A tryptophan on a β-strand lies amid helices and acidic loops at this site on the target, an SRPBCC family protein from Kocuria. Facing it is a 66-residue minibinder with two helices. Nothing here is measured in a lab: structures and outcomes alike are computed.

Target sequence: MSPNPTGRRHTHEGDAFLVVARAFNAPIEDVWASVTDPERTARWFGPWSGDPASGRIAVTMLVEEGAPSMEARVLECVPPRRLVLETGDGADAWHLELDLIQCELSQVTVELSHRLDDPELAGQAGPGWEFYLDRLVAAESGGDPSAVEFEAYYPSQAGYYRALFTA

Starting binder: KRRDFFLRIKIRQLEREIEKLEERLEKLDDDDDGDDNEEEREEIEERIEKAEKKLKRYLEEWKKSR

Backbone model:
């Protein structure tokens, strides 16, 4: 049974973004720790290491085959609500933005924005971020992130995401 | 099944980059301005070679993960 896709397209200053979001019943500082503390990110995505003062980190993607390391630069960090990263360099670099939006005192939305404008990239990235953000939801709710299965999202959601960027 | 979200996206990004660079190279060849384009042509060819090298590594990794 495939979950319904939730992502949307957003355009900002001429750039197209794929946006996937999840809501949490927790204080914003706790949710921020879940997405920035390497012991917490290890639970749903992978730990990171490096020197925060230098703005350069390395993320070990534990869920991916072979646990590849991805170097990233921190372009912006405004605790507890905004993180902008660029991974690697060259044509296969990713530009990612993470925004925490407080809706009520203990209700926070995490928005992940991936800059891209290619329908085929969207068809792959959208389901992937749905998968990873559901792992984050599981980690935050005391559930089991490993119970979230990638096959539930891809390829079944790919068409939805391609269509967002085709029209 | 193996998780390969990261690898799939990078492969597509490199394929798209090579395609765009090859189109730029064709435009330079069509313009036929000789020396005016030589430096740009060499730059594009170097970028294609670098992207193809990365793509080859990722595709080999993809084969092993299948």
């Amino acid at each position: 049974m495939s979950p319904n896709p939730t992502g949307r397209r957003h355009t900002h200053e001429g750039d197209a973004f794929l946006v996937v979001a999840r809501a949490f019943n927790a204080p914003i500082e706790d949710v921020w720790a879940s997405v920035t503390d390497p012991e917490r990110t290890a639970r749903w995505f992978g730990p990171w290491s490096g020197d925060p003062a230098s703005g350069r980190i390395a993320v070990t993607m534990l869920v991916e085959e072979g646990a590849p390391s991805m170097e990233a630069r921190v372009l912006e960090c405004v605790p507890p609500r905004r993180l902008v990263l660029e991974t690697g360099d060259g044509a296969d670099a990713w530009h990612l933005e993470l925004d925490l939006i407080q809706c009520e005192l203990s209700q926070v939305t995490v928005e992940l924005s991936h800059r891209l404008d290619d329908p085929e990239l969207a068809g792959q990235a959208g389901p992937g971020w749905e998968f990873y953000l559901d792992r984050l939801v599981a980690a935050e709710s005391g559930g089991d992130p490993s119970a979230v299965e990638f096959e539930a999202y891809y390829p079944s959601q790919a068409g939805y995401y391609r269509a967002l960027f085709t029209a | 099944k193996r998780r390969d979200f990261f690898l799939r996206i990078k492969i597509r990004q490199l394929e798209r980059e090579i395609e765009k660079l090859e189109e730029r190279l064709e435009k330079l060849d069509d313009d036929d301005d000789g020396d005016d384009n030589e430096e740009e042509r060499e730059e594009i060819e170097e970028r294609i070679e670098k992207a193809e090298k990365k793509l080859k590594r990722y595709l080999e990794e993809w084969k092993k993960s299948r």

That tryptophan is W94. Names of this form denote target residues, while binder residues go by position. The binder's first helix lies against W94, with a short loop before it, and the second helix reaches D92.

## Positions 3 and 10

If we introduce R to H at position 3 and K to T at position 10, should we expect a better binder? No, a decline is predicted. In the loop, histidine keeps arginine's contacts and adds F150. In the first helix, threonine gives up lysine's salt bridge and hydrogen bond to D92, and position 13 loses its bond to W94. Those losses may matter, but neither mutation is tested alone.

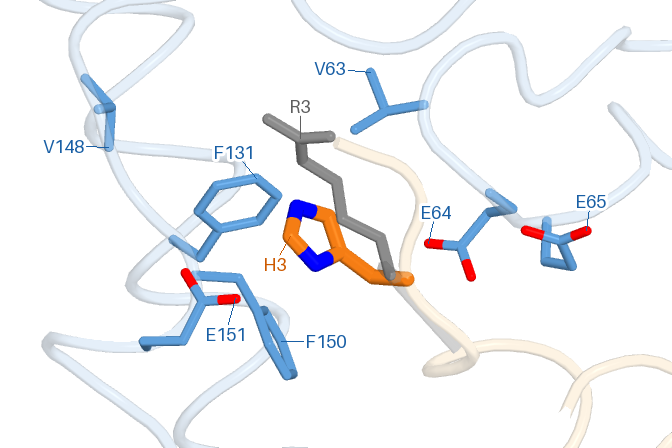
R to H at position 3 near V63, F131 and F150, with the old side chain gray, the new one orange and target residues blue. The close-ups each come from a single predicted structure, whose polar contacts are dashed; the discussion ignores those that don't recur across predictions.

## Positions 5 and 13

Do F to I at position 5 and Q to L at position 13 favor complex formation? They strongly disfavor it in the prediction. Isoleucine loses the ring's contacts with W94, A125, W129 and Y132, while reaching F131 and F150. Leucine cannot make glutamine's hydrogen bonds to A93 and W94. Either change could be responsible.

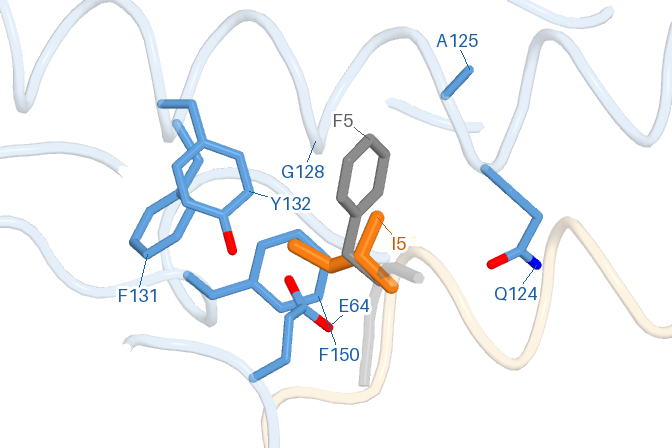
F to I at position 5, beside G128, F131 and F150.

## Positions 9 and 65

Do I to L at position 9 and S to V at position 65 bring a gain in affinity? Yes, predicted affinity improves. Leucine stays against W94 and A125 and trades Q124 for L121, plausibly a better hydrophobic fit. Valine, ending the second helix, touches E65 as serine did. Both mutations carry forward into the best design so far, with the credit undivided.

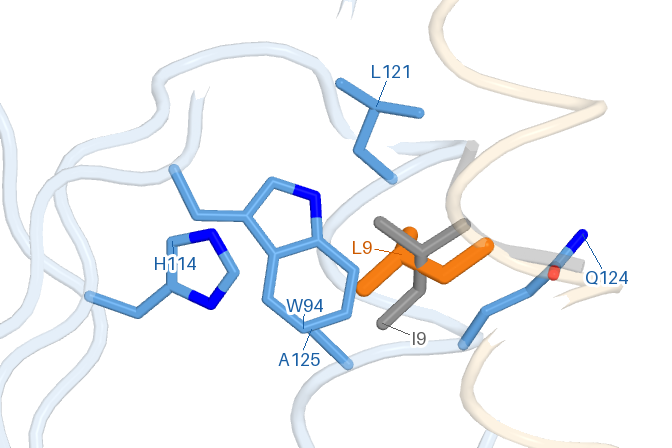
I to L at position 9, among W94, L121 and A125.

## Positions 3 and 17

What do R to Y at position 3 and E to K at position 17 do to the complex? They are predicted to weaken it greatly. Tyrosine adds F131 and F150, and lysine touches A91 as glutamate did. Position 5 loses W129 and position 6 shifts, but the contacts do not clearly explain so large a fall.

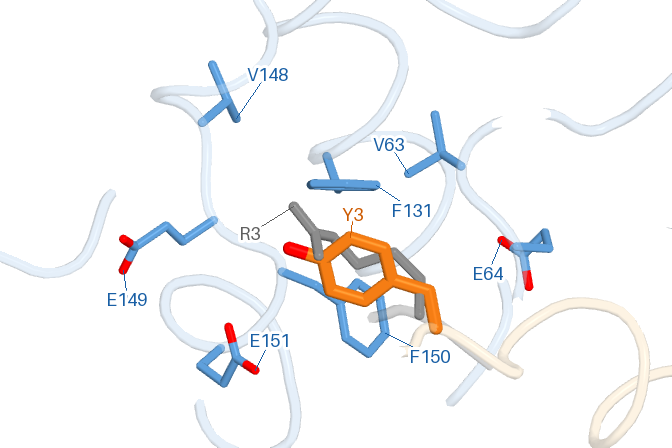
R to Y at position 3, with V63, F131 and F150.

## Position 13

Is the variant with Q to E at position 13 stronger or weaker than the best design so far? It is predicted to be much weaker. Glutamate keeps the hydrogen bond to W94 but loses those to the backbone of A91 and A93. Glutamine's amide can donate to backbone carbonyls, whereas a carboxylate cannot, and it also brings negative charge near D92. Together these probably account for the loss.

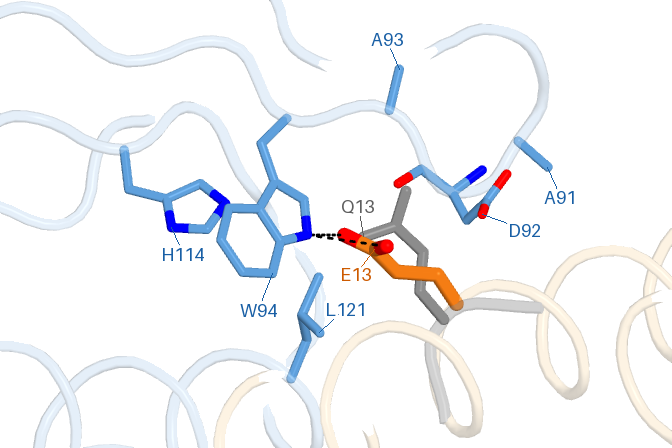
Q to E at position 13, near A91, D92, A93 and W94.

## Positions 2, 9, 10 and 12

How does predicted affinity respond to R to H at position 2, L to M at 9, K to Y at 10 and R to W at 12? It falls sharply. Histidine adds E64 and methionine adds Q124, but tyrosine loses the bond to D92's backbone, and tryptophan leaves L121 and Q124. The larger rings may fit poorly, though no single cause is isolated.

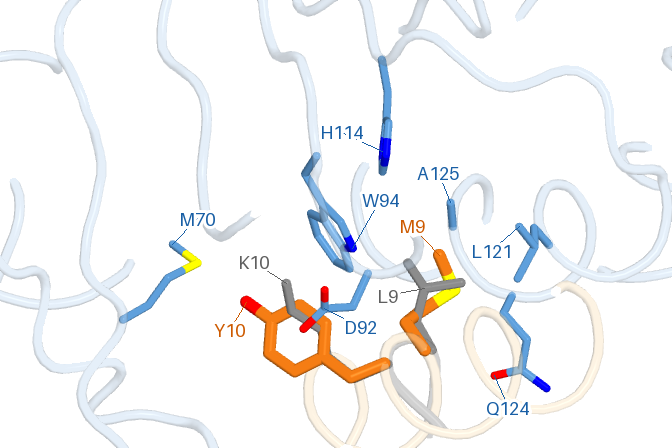
L to M at position 9 and K to Y at position 10, around D92, W94 and L121.

## Positions 4, 6, 12 and 16

Should we expect improvement from D to T at position 4, F to Y at 6, R to L at 12 and R to E at 16? No meaningful change is predicted. Tyrosine keeps phenylalanine's contacts, leucine retains E120 and L121, and position 4 stays peripheral. Glutamate replaces a salt bridge to D118 with a like charge, suggesting that this bridge is dispensable or its loss is offset.

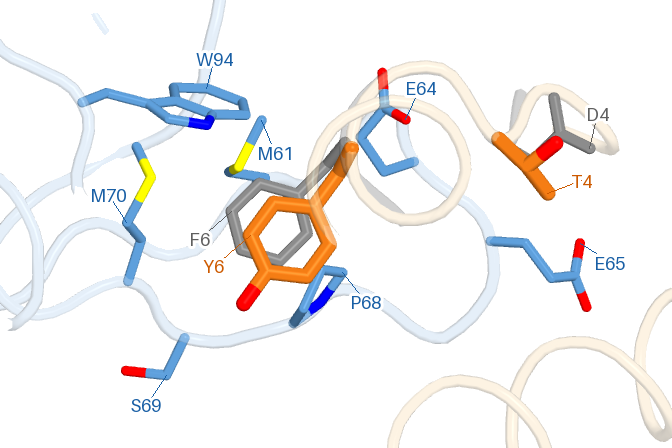
F to Y at position 6 and D to T at position 4, near M61, E64, M70 and W94.

## Position 4

Is complex formation favored by D to T at position 4 alone? The prediction is essentially unaffected. Aspartate only grazes E64 and F150, and threonine only grazes E64 and E65, so there is probably little to gain or lose.

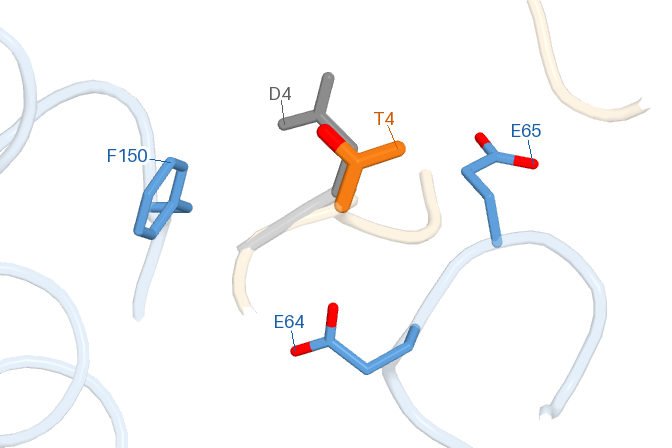
D to T at position 4, near E64, E65 and F150.

## Position 5

Is F to V at position 5 a gain-of-affinity mutation? No, predicted affinity is unchanged. Valine loses A125 and W129, gains F131 and keeps the backbone bond to E64. The phenylalanine at position 6 shifts onto G128, W129 and Y132, perhaps compensating for the missing ring.

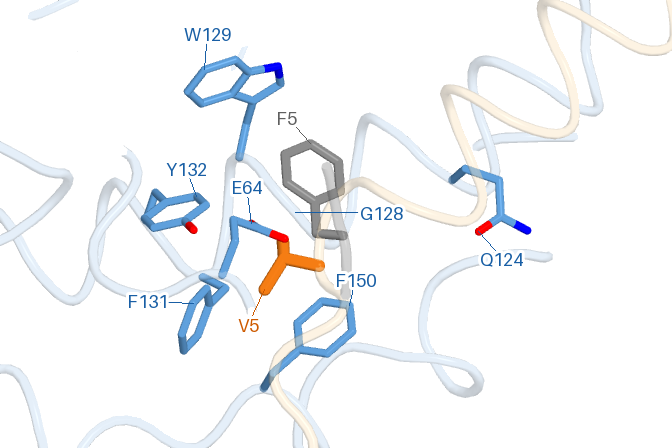
F to V at position 5, beside G128, F131, Y132 and F150.

## Position 3

What does R to P at position 3 do to the complex? It is predicted to strengthen it. Proline keeps V63 and the backbone bond to E65 and adds F131 and F150, while position 2 gains hydrogen bonds to the backbone of L62 and V63. Histidine and tyrosine reach the same aromatics, so proline's advantage may lie in its compact, loop-stiffening ring. This mutation carries forward.

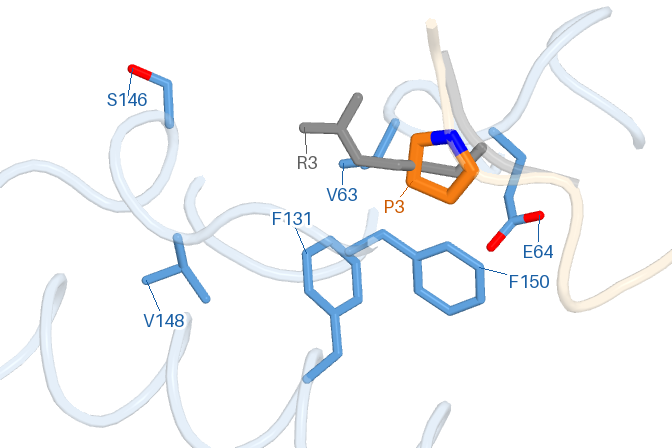
R to P at position 3, against V63, F131 and F150.

## Positions 4 and 20

Do D to W at position 4 and K to N at position 20 make a stronger or weaker binder? A far weaker one is predicted. Tryptophan hardly reaches E64, and asparagine loses lysine's salt bridge to D118. The lost bridge or an exposed bulky ring could each be costly.

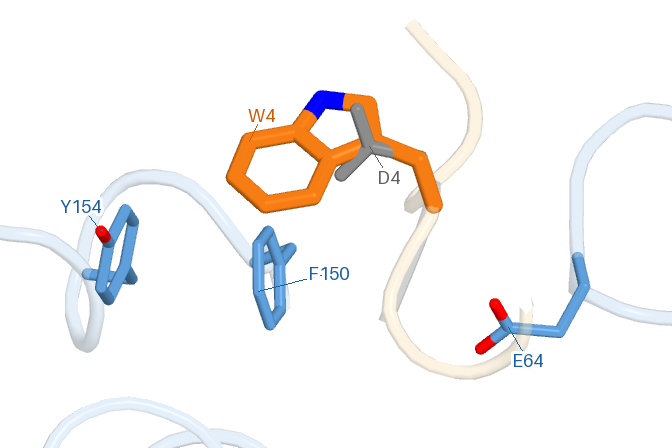
D to W at position 4, near E64, F150 and Y154.

## Positions 23 and 61

What happens to predicted affinity with E to A at position 23 and E to K at position 61? It holds steady. Neither helical position has a lasting target contact before or after, so making the binder less negative here seems to offer little, despite the acidic target.

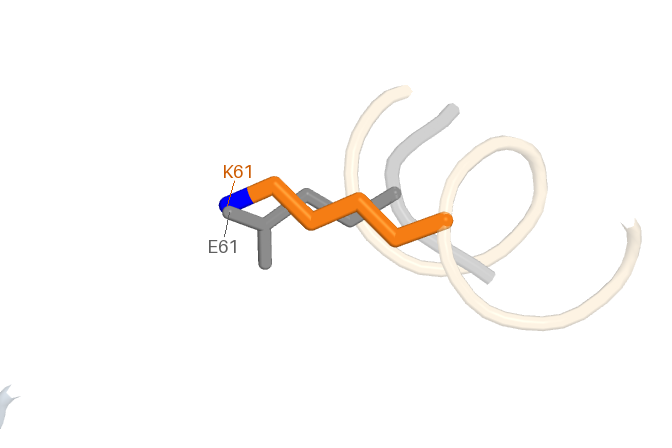
E to K at position 61, with no target residue close enough to draw.

## Positions 1, 3, 9 and 54

Should the binder improve with K to Y at position 1, P to W at 3, L to V at 9 and K to M at 54? No, expect a steep decline. Position 1 remains marginal, valine adds Q124, and tryptophan gains contacts, including hydrogen bonds to E64 and Y132. However, position 2 loses its bonds to L62 and V63, and methionine forfeits the second helix's salt bridges to D89 and D92. These losses may outweigh the added contacts.

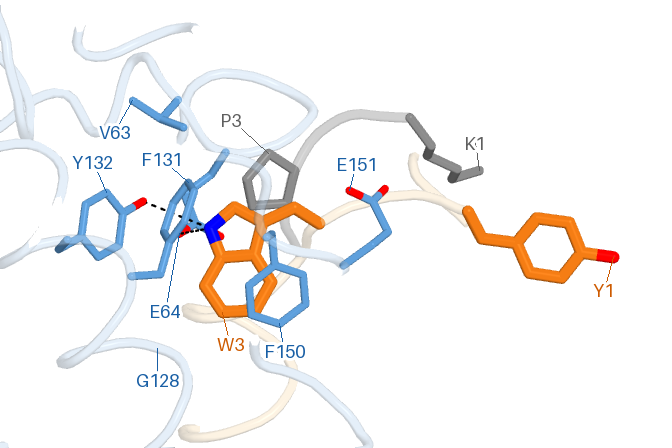
P to W at position 3 and K to Y at position 1, near V63, F131, Y132 and E151.

## Position 65

Does V to Y at position 65 favor or disfavor the complex? Neither, in the prediction. Tyrosine keeps E65 and adds G66, but extra contact at this edge apparently counts for little.

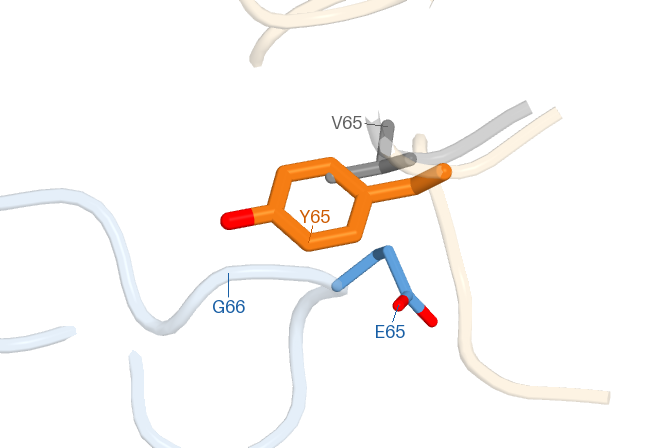
V to Y at position 65, beside E65 and G66.

## Positions 10, 12, 13 and 17

Is affinity gained through K to F at position 10, R to F at 12, Q to K at 13 and E to W at 17? No, predicted affinity drops heavily. The rings at 12 and 17 keep the old contacts, while that at 10 trades the D92 bond for M70. Lysine retains the bond to A93 but loses those to A91 and W94. Disrupting position 13 is a plausible cause, though not isolated here.

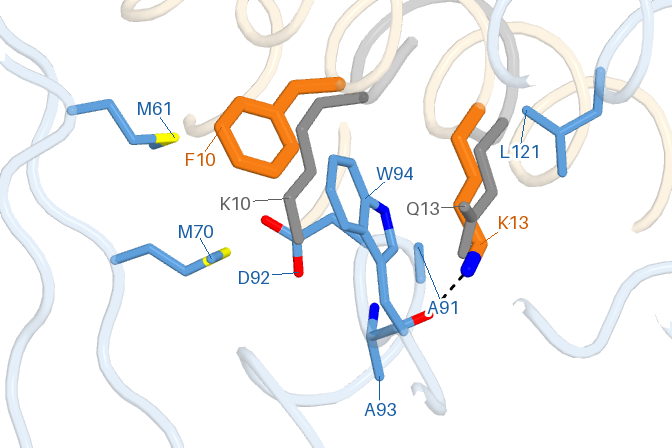
Q to K at position 13 and K to F at position 10, around M70, A91, A93 and W94.

## Positions 8 and 17

What do R to D at position 8 and E to A at position 17 do to the complex? Nothing notable is predicted. The shorter side chains largely withdraw, from Q124 and Y154 at position 8 and from A91 at position 17, suggesting that these contacts carry little weight.

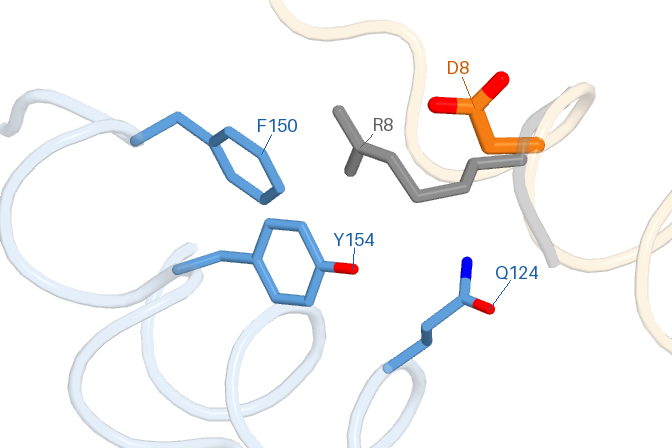
R to D at position 8, near Q124 and Y154.

## Positions 4, 8, 10 and 12

Is a variant with D to T at position 4, R to D at 8, K to T at 10 and R to L at 12 stronger or weaker than the best design so far? It is predicted to be stronger, and all four mutations carry forward. The new residues at 4, 8 and 10 only brush the target, while leucine keeps arginine's contacts with E120, L121 and Q124. Position 5 regains W94 and position 3 adds E64. Trimming long side chains may help the helix settle, but each mutation has already appeared in a neutral or losing variant, so none can claim the gain.

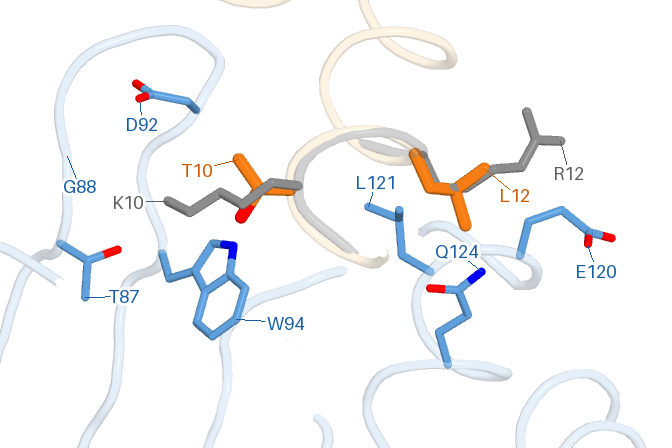
R to L at position 12 and K to T at position 10, near D92, W94, E120 and L121.

## Positions 2, 5, 9 and 14

How does predicted affinity change with R to P at position 2, F to R at 5, L to E at 9 and L to M at 14? It plunges, and the binder can no longer be placed reliably, so the new contacts are unknown. Positions 5 and 9 previously rested against W94 and A125, and putting charges into that hydrophobic patch is a likely cause.

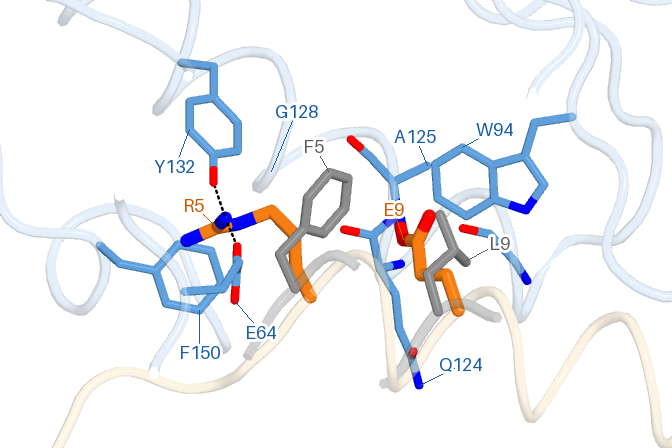
F to R at position 5 and L to E at position 9, with W94, L121, A125 and Y132.

## Position 45

Should we expect improvement from E to I at position 45? No meaningful change is predicted. Neither side chain at this second-helix position makes a lasting contact with the target.

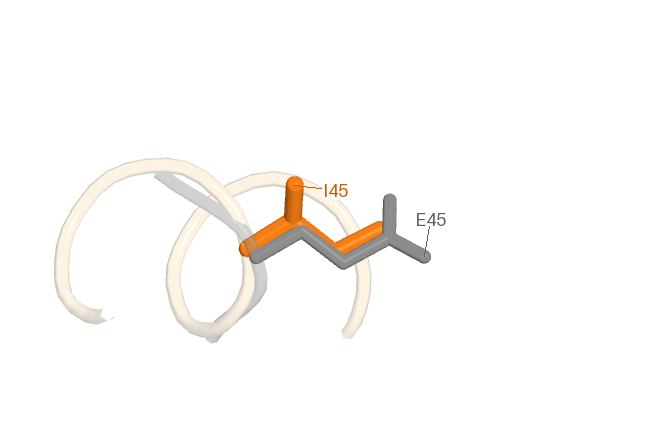
E to I at position 45, with no target residue near enough to show.

## What the predictions favor

The best design overall combines proline at 3, threonine at 4 and 10, aspartate at 8, leucine at 9 and 12, and valine at 65. It is predicted to bind far better than the start, with a confidently modelled interface.

Final binder: KRPTFFLDLTILQLEREIEKLEERLEKLDDDDDGDDNEEEREEIEERIEKAEKKLKRYLEEWKKVR

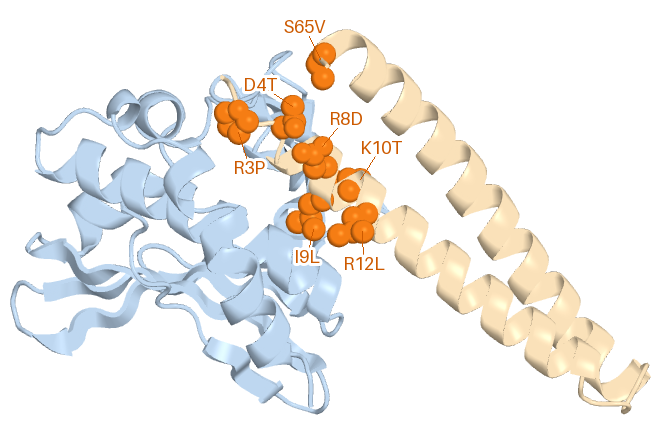
The final complex, with the target pale blue, the binder pale orange and side chains that differ from the start as orange spheres.

The predictions favor a hydrophobic center at positions 5, 6 and 9, covering W94 and neighbors such as M70, L121 and W129. Phenylalanine suits 5 and 6, with valine tolerated at 5 and apparently tyrosine at 6, and leucine suits 9. Proline at 3 fits against V63, F131 and F150, amid backbone hydrogen bonds to E64 and E65.

Position 13 wants glutamine, whose amide can bond with A91, A93 and W94. Lysines at 20 and 54 pair with D118 and with D89 and D92, and seem worth keeping, though neither is tested alone. Positions 23, 45, 61 and 65 appear permissive.

The predictions argue against glutamate at 13 and, less directly, against charges at 5 and 9. Added aromatic bulk at 3, 4, 10 and 12 also appears best avoided, since it occurs only in variants that fare much worse, even when it adds contacts.